Reading a nanobody interface on a MarR-family regulator, one mutation at a time

The target is a transcriptional regulator of the MarR family from Kocuria, and the sequence used here may be one domain of it. MarR-family proteins are bacterial regulators that bind DNA.

The target sequence: MTTAPDTDPRSLPSDADEPGDSPSTAAGTGGAGDGVDWLSAHEETVWRRWLAVSSRIPAALSSQLQSDSGLSLQDYDVLVMLNDSESSSCRITELAGLLDWERSRMSHHLTRMEKRGLIARSAAPDDGRAQLAQLTEAGRQALAAAAPGHLGAVRRSFFDALDAQDIEDLDRITSRIARKLDIRRPDCAPID

The binder is a nanobody, a single antibody domain of 113 residues.

The starting nanobody sequence: DVQLQASGGGSVQAGGSLRLSCVASQNVVAKFEMGWYRQVPGSQRERVALIKKDDIEYAGSVEGRFTISRDNAKNSIYLQMNNLKPEDSAVYYCRAKHFISYWGQGTQVTVSS

This is the structural model for those sequences.
């Protein structure tokens, strides 16, 4: 359940009704009689900000990549995954799972990348029905050329706003949530 | 922009030693996850040794014989390879990982029986 009708993160308002300054009200007395565990006013504010930040950062990064390198964020993510693998290749079904995409979306995107020379597709050596995406030399060069500017965008959009304590806090907070969600970050499996 | 140059390969008799070097074009060795990989023609590239922050990992086939190290002042990593066996023959590549992976060109190691 959310109470955030405003989806424009660029216009985050000041919240004049902070819970610490309010007299005790019914909203501050805890769990509701209707069985809903409503968010506190402070929790709602933080949640709305988290949503706004979580949508704006990828949008800014996508815009930067397109402007600086002509790559989409999706292109970049595929290239990174392949480049980081030991064989510079990945099963297409595994790649889709790792990037949390639908299989057909991944297949269509890889077809477009292949037409641009960034990747090549082939049959898996252990199962001719399975398809691999292989990083090409042109794809490796495109990634290497794009990465410094993209790192700069990550610093400008996220890290420049944070001090060292903020980074430690964020590490602790995101680690707790990732464990709760069972988030894993494996590389593509070796292909033998 | 980050480039890695591996060197120190060559031919050696079984039981011999070689020391590989990998020099990075930027001052990155202290910050990046650094490693050595090897590839025999027709096979996939395999991990040999990694330095992850304060942890070092080796492939089982080389543990006790190979030692990875780094020299931050020279912006380099090394692979000391002792008691070499013919099955250690391969092209050896260095890798630096931070944000993305950067791969070196490689240096050939050939171990004769």
């Amino acid at each position: 359940m959310t109470t955030a009708p405003d989806t424009d993160p660029r216009s985050l308002p000041s919240d004049a009704d902070e819970p610490g300054d309010s007299p005790s009200t019914a909203a501050g007395t805890g769990g509701a009689g209707d069985g809903v565990d409503w968010l506190s006013a402070h929790e709602e504010t933080v949640w709305r900000r988290w949503l706004a930040v979580s949508s704006r950062i990828p949008a800014a990064l996508s815009s930067q990549l397109q402007s600086d390198s002509g790559l989409s964020l999706q292109d970049y993510d595929v290239l990174v995954m392949l480049n980081d693998s030991e064989s510079s290749s990945c099963r297409i079904t595994e790649l889709a799972g790792l990037l949390d995409w639908e299989r057909s979306r991944m297949s269509h995107h890889l077809t477009r990348m292949e037409k641009r020379g960034l990747i090549a597709r082939s049959a898996a050596p252990d199962d001719g029905r399975a398809q691999l995406a292989q990083l090409t030399e042109a794809g490796r060069q495109a990634l290497a050329a794009a990465a410094p500017g993209h790192l700069g965008a990550v610093r400008r959009s996220f890290f420049d706003a944070l001090d060292a304590q903020d980074i430690e806090d964020l590490d602790r907070i995101t680690s707790r949530i990732a464990r709760k969600l069972d988030i894993r970050r494996p590389d593509c499996a070796p292909i033998d | 922009d980050v480039q890695l140059q591996a060197s120190g390969g060559g031919s050696v008799q079984a039981g011999g030693s070689l020391r590989l070097s990998c020099v990075a074009s930027q001052n990155v060795v202290a910050k990046f996850e650094m490693g050595w990989y090897r590839q025999v023609p027709g096979s996939q590239r395999e991990r040999v040794a990694l330095i992850k922050k304060d942890d070092i990992e080796y492939a089982g086939s080389v543990e006790g014989r190979f030692t990875i190290s780094r020299d931050n002042a020279k912006n380099s990593i090394y692979l000391q390879m002792n008691n070499l066996k013919p099955e250690d023959s391969a092209v050896y590549y260095c890798r630096a990982k931070h944000f993305i992976s950067y791969w070196g060109q490689g240096t050939q190691v050939t171990v004769s029986s």

Residues in both chains are numbered sequentially along the sequences shown, not by an antibody scheme. Everything that follows is computed: a structure prediction model supplies both the poses and the interface score behind each verdict, and no assay has been run.

In the starting model, the nanobody leans on the target with its third binding loop, CDR3, and with part of its framework. Two CDR3 residues supply the greasy contacts. The binder's Phe99 rests against the target's Ala147, His150, Leu151 and Val154, and its neighbor Ile100 sits against Leu143 and Ala147. These target residues all lie in helices. Next along the loop, the binder's Ser101 works on a more polar patch: its backbone hydrogen-bonds to the target's Asn83 and Asp84, and its side chain also hydrogen-bonds to Asp84. From the framework, Trp103 hydrogen-bonds to the backbone of the target's Asn83, while Tyr37 lies against the target's Glu86. So the site has two characters, a nonpolar helical surface and a polar, acidic edge. Each mutant below is compared with the template, meaning the best design so far.

The first mutation is Lys97 to Gln, in CDR3. The modelled interface is essentially unchanged, so the template stays as it is. Lys97 only grazes the target's Asp84 in this model, and Gln97 does the same. The swap removes a positive charge near an acidic residue, but with so little contact on either side, there is probably not much interaction to lose.

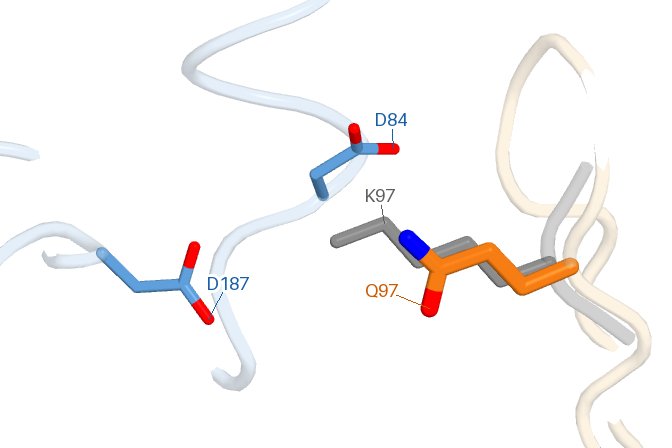
Close-up of Lys97 to Gln, with the old side chain in gray, the new one in orange and the target's Asp84 and Asp187 in blue. In every panel, a dashed line is a polar contact in that particular model; some don't hold up in repeat predictions, and the text doesn't count them.

Next comes His98 to Gly, one position along in the same loop. This mutant is computed to be favorable, and it becomes the new template. His98 has no steady contact with the target, and Gly98, lacking a side chain, has none either. The visible change is elsewhere: the binder's Trp103 now also lies against the target's Glu86. Glycine is small and flexible, so it may let the loop and its surroundings settle a little differently, but that is an inference, since the contacts show no direct role for position 98.

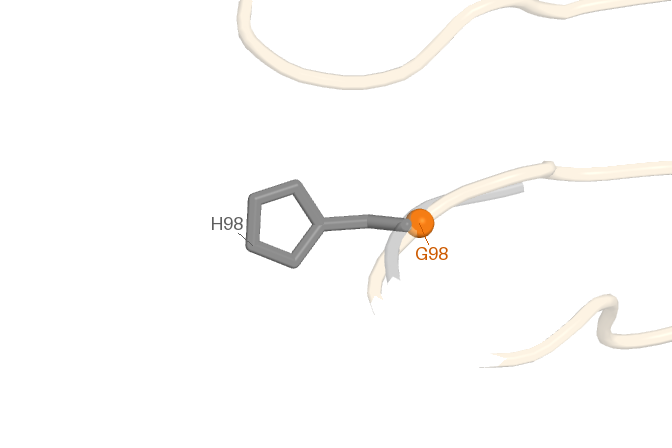
Close-up of His98 to Gly, where no target residue is close enough to be drawn.

The third mutant carries Phe99 to Met, at the tip of the greasy contact. It is expected to be a weaker binder, and the template is kept. In the template, Phe99 rests against the target's His150, Leu151 and Val154. Met99 is also nonpolar, but the model does not place it with confidence. A flexible chain may be a poorer fit here than a flat, rigid aromatic ring.

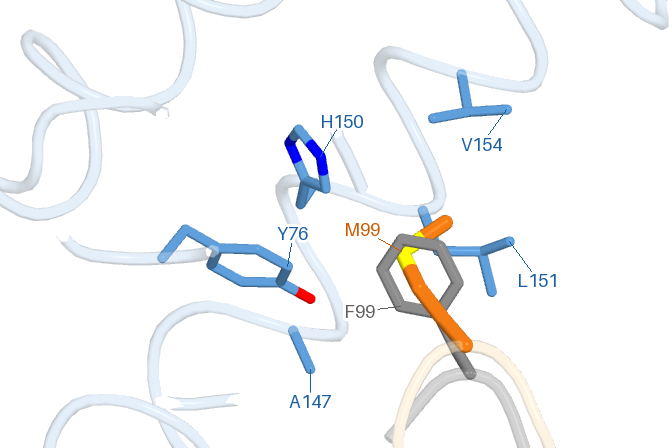
Close-up of Phe99 to Met, with the target's Tyr76, Ala147, His150, Leu151 and Val154 drawn.

At the same position, the next mutation is Phe99 to Val. The modelled interface deteriorates sharply, and the template does not change. The contacts of Phe99 with His150, Leu151 and Val154 of the target are replaced by a side chain whose position the model leaves uncertain. Valine is nonpolar but much smaller than phenylalanine, so it likely leaves part of this surface uncovered.

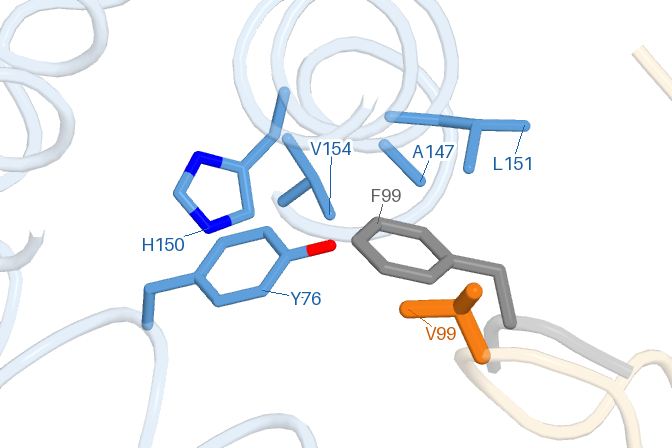
Close-up of Phe99 to Val, with the target's Tyr76, Ala147, His150, Leu151 and Val154 drawn.

Ser101 to Ala moves to the polar end of CDR3. The mutation is predicted to stabilize the complex, and it joins His98 to Gly in the template. On paper something is lost, because the hydrogen bond from the serine side chain to the target's Asp84 is gone. What remains is the backbone: position 101 still hydrogen-bonds to Asn83 and Asp84 through its main chain, and Ala101 still touches Asp84. Meanwhile the binder's Lys97, which had only grazed Asp84, now lies against it and forms a salt bridge. That pairing of opposite charges may more than repay the lost hydrogen bond.

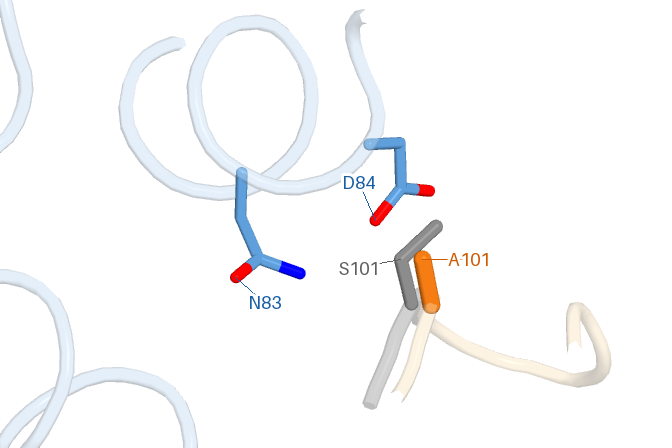
Close-up of Ser101 to Ala, with the target's Asn83 and Asp84 drawn.

Phe99 to Val now comes round again, this time on a template that carries Gly98 and Ala101. The mutant is again expected to be a much weaker binder, and the template stands. Phe99 still covers the target's His150, Leu151 and Val154 in this background, and Val99 again has no dependable placement. The same shortfall in size is a reasonable explanation, and the changes at 98 and 101 do not make up for it.

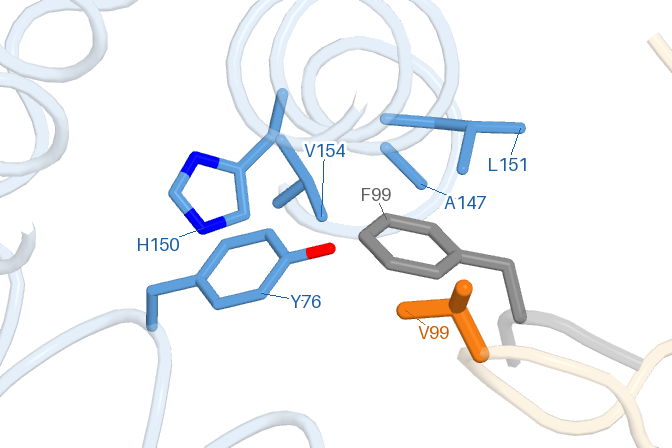
Close-up of the second Phe99 to Val mutant, with the target's Tyr76, Ala147, His150, Leu151 and Val154 drawn.

The next mutation, Glu33 to Pro, is in CDR1, away from the loop examined so far. It is computed to be strongly favorable, and the template takes it up alongside Gly98 and Ala101. Neither Glu33 nor Pro33 has a steady contact with the target. The gains appear in the framework: the binder's Gln44 side chain now hydrogen-bonds to the backbone of the target's Ser89, and its Arg45 side chain to the backbones of Ser85 and Ser87. Proline is rigid and carries no charge, so the effect may pass through the binder's own structure, but the contacts do not show how.

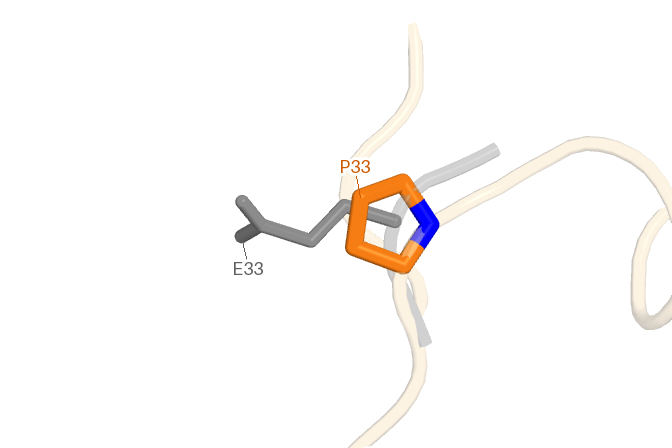
Close-up of Glu33 to Pro, where no target residue is close enough to be drawn.

With that template, Phe99 to Arg tests a long, charged side chain at the greasy position. The mutation is predicted to destabilize the complex severely, so the template remains. Phe99's contacts with the target's His150, Leu151 and Val154 give way to an arginine with no reliable position. A positive charge is costly to bury against nonpolar side chains such as Leu151 and Val154, which is probably part of the problem.

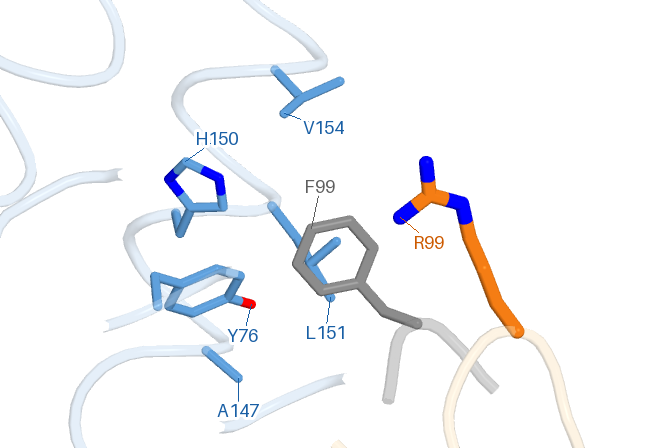
Close-up of Phe99 to Arg, with the target's Tyr76, Ala147, His150, Leu151 and Val154 drawn.

Ile100 to Gly shifts attention to the other greasy residue of CDR3. The modelled interface deteriorates greatly, and the mutation is not kept. Ile100 sits against the target's Leu143 and Ala147. Glycine has no side chain to offer them, and the model is not sure of its placement either. The likely loss is simply the nonpolar contact that isoleucine provides.

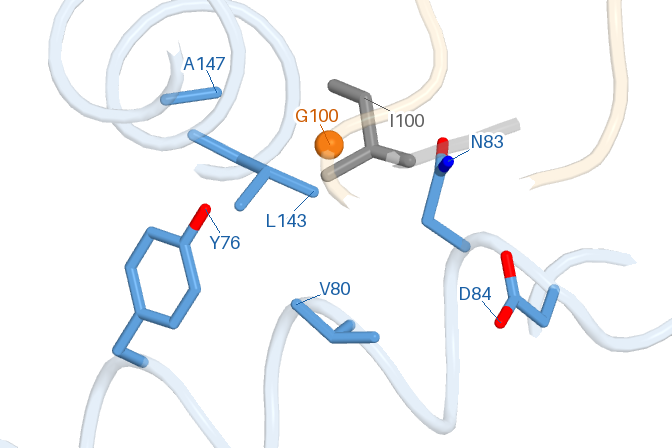
Close-up of Ile100 to Gly, with the target's Tyr76, Val80, Asn83, Asp84, Leu143 and Ala147 drawn.

A gentler swap at the same place is Ile100 to Leu, which keeps both the size and the greasy character. Even so, this mutant is computed to be highly unfavorable, and the template is unchanged. Leu100 still touches the target's Leu143 but no longer Ala147, and the binder's Arg45 loses its contact with Ser88 of the target. Leucine and isoleucine differ only in where the side chain branches, so the shape of the residue seems to matter here, not just its oiliness.

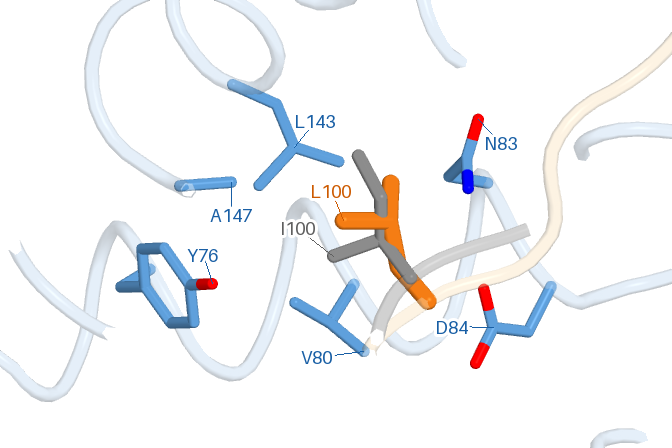
Close-up of Ile100 to Leu, with the target's Tyr76, Val80, Asn83, Asp84, Leu143 and Ala147 drawn.

Back at position 99, the mutation is Phe99 to Gln. It is expected to make a far weaker binder, and the template carries on. Gln99 keeps contact with the target's Leu151 but not with His150 or Val154. Ile100 picks up a contact with Val80 of the target, while the binder's Gln44 loses its hydrogen bonds to the backbones of Ser88 and Ser89. A polar side chain is a poor substitute for an aromatic ring on a nonpolar surface, which may be why the one new contact does not compensate.

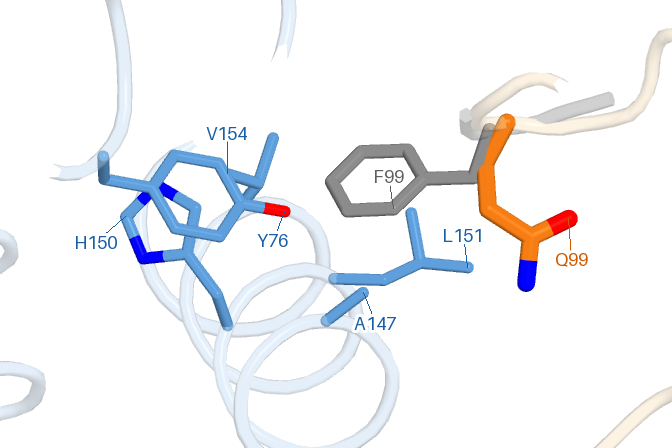
Close-up of Phe99 to Gln, with the target's Tyr76, Ala147, His150, Leu151 and Val154 drawn.

Phe99 to Asn puts a shorter polar side chain in the same spot. The complex is again predicted to be heavily destabilized, leaving the template in place. Asn99 touches only Leu151 of the three target residues that Phe99 covers. Ile100 again gains Val80, and Gln44 again loses its hydrogen bonds to Ser88 and Ser89. Asparagine is both smaller and more polar than phenylalanine, and either difference could contribute.

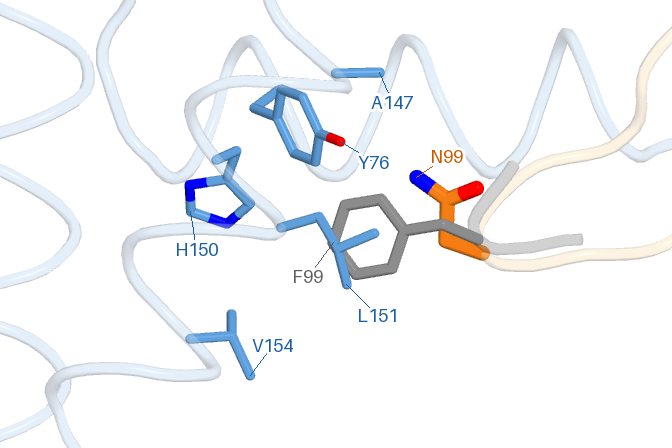
Close-up of Phe99 to Asn, with the target's Tyr76, Ala147, His150, Leu151 and Val154 drawn.

In the next mutant, Phe99 to Thr, the side chain is compact and carries a hydroxyl group. The modelled interface is much worse, and the template holds. The pattern is familiar: Thr99 reaches the target's Leu151 alone, Ile100 moves onto Val80, and the hydrogen bonds from Gln44 to Ser88 and Ser89 disappear. Threonine is probably too small to cover what the phenylalanine ring covers.

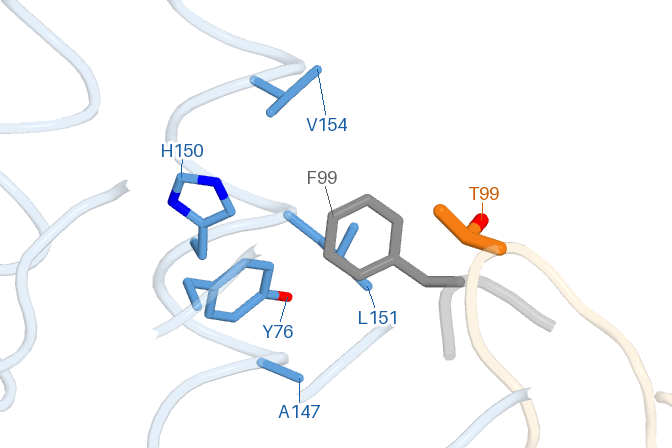
Close-up of Phe99 to Thr, with the target's Tyr76, Ala147, His150, Leu151 and Val154 drawn.

Phe99 to Tyr is the closest relative tried here, since tyrosine keeps the ring and adds only a hydroxyl group. The mutation is nevertheless computed to be very unfavorable, and the template stays. Tyr99 keeps the contact with the target's Leu151 but loses those with His150 and Val154, and Gln44's hydrogen bonds to Ser88 and Ser89 are gone too. The added polar group may sit badly against this nonpolar surface, which would mean that an aromatic ring alone is not enough.

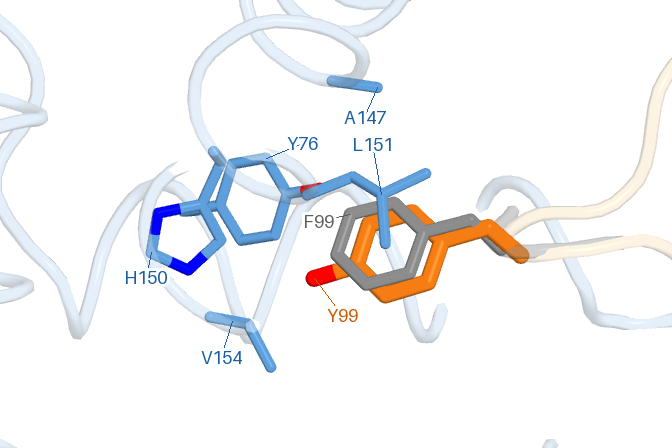
Close-up of Phe99 to Tyr, with the target's Tyr76, Ala147, His150, Leu151 and Val154 drawn.

Phe99 to Asp brings a negative charge to the position. This mutant is expected to bind far more weakly, and the template is retained. Asp99 makes only marginal contact with the target's Leu151. Ile100 gains Val80 once more, and Gln44 loses Ser88 and Ser89. A small charged side chain gives up nonpolar contact and is costly to place beside greasy residues, so the result fits the chemistry.

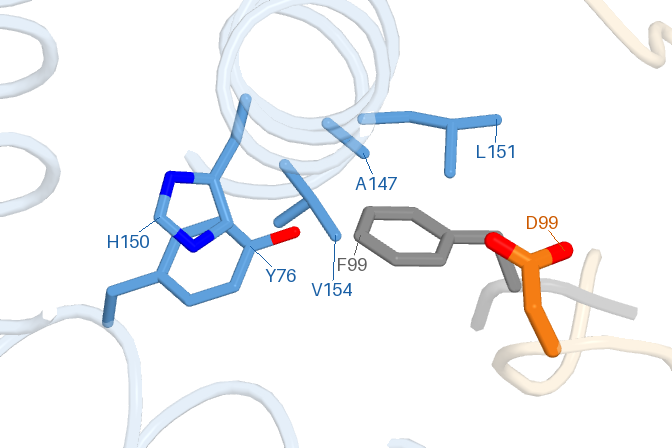
Close-up of Phe99 to Asp, with the target's Tyr76, Ala147, His150, Leu151 and Val154 drawn.

Arg95 to Pro turns to the start of CDR3 and the acidic edge of the site. It is predicted to destabilize the complex strongly, and the template is not altered. The side chain of Arg95 hydrogen-bonds to the backbone of the target's Asp84 and forms a salt bridge with Glu86. Proline has no charge and cannot replace either interaction, and its own placement is uncertain. Losing the positive charge opposite Glu86 is a likely cause, though proline's rigidity could also disturb the loop.

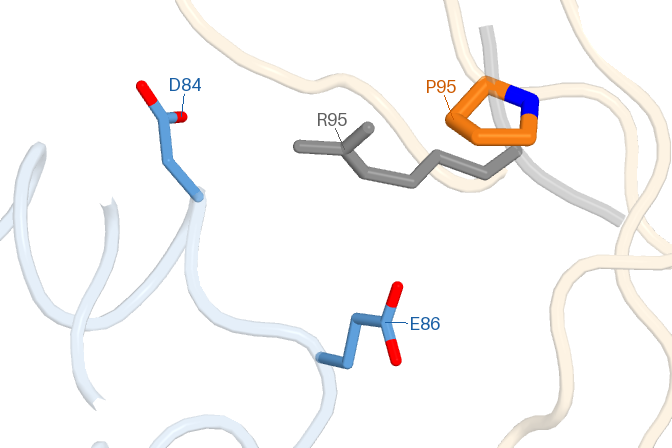
Close-up of Arg95 to Pro, with the target's Asp84 and Glu86 drawn.

The best design overall is therefore the starting nanobody with three mutations, Glu33 to Pro, His98 to Gly and Ser101 to Ala. Its modelled interface is much improved over the start.

The final nanobody sequence: DVQLQASGGGSVQAGGSLRLSCVASQNVVAKFPMGWYRQVPGSQRERVALIKKDDIEYAGSVEGRFTISRDNAKNSIYLQMNNLKPEDSAVYYCRAKGFIAYWGQGTQVTVSS

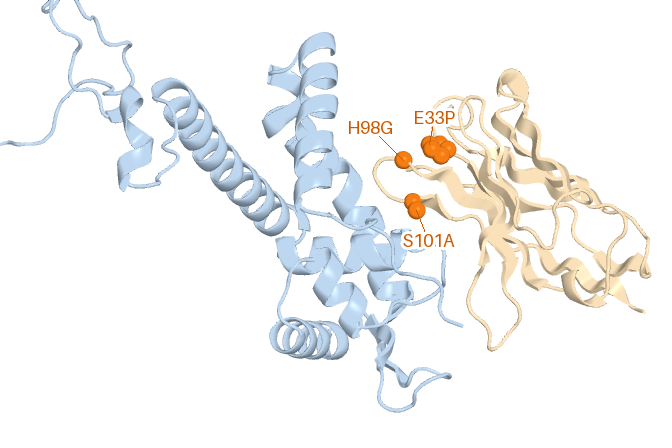
The whole final complex, with the target in pale blue, the binder in pale orange and the side chains that differ from the start, at positions 33, 98 and 101, as orange spheres.

What does this target want from a binder? On its nonpolar helical surface, around His150, Leu151 and Val154, the predictions favor phenylalanine at binder position 99. Every replacement tried there is computed to be worse: small, polar, charged, flexible, and even tyrosine. Methionine costs less than the others, though it was tested on an earlier template. Beside it, position 100 calls for isoleucine against Leu143 and Ala147, and neither removing the side chain nor moving its branch point is tolerated in the model.

The acidic edge, Asp84 and Glu86, favors positive charge. Arg95 meets both residues, and its replacement by proline is predicted to be very costly, although proline changes the backbone as well as the charge. Lys97 pairs with Asp84 in the final model, but its swap to glutamine was tried only before that salt bridge appeared, so its present worth is untested. At position 101 the backbone does the steady work, and a small alanine is preferred to serine.

Along the serine-rich loop, from Ser85 to Ser89, the framework residues Gln44 and Arg45 supply hydrogen bonds. Neither was mutated, so their importance is suggested by the contacts and not tested directly. The gains at positions 33 and 98 are a reminder that residues with no steady contact can still matter, for reasons the contacts leave open. The predictions advise keeping Phe99, Ile100 and Arg95, avoiding polar or charged groups against the greasy helices, and looking for further improvement away from those anchors.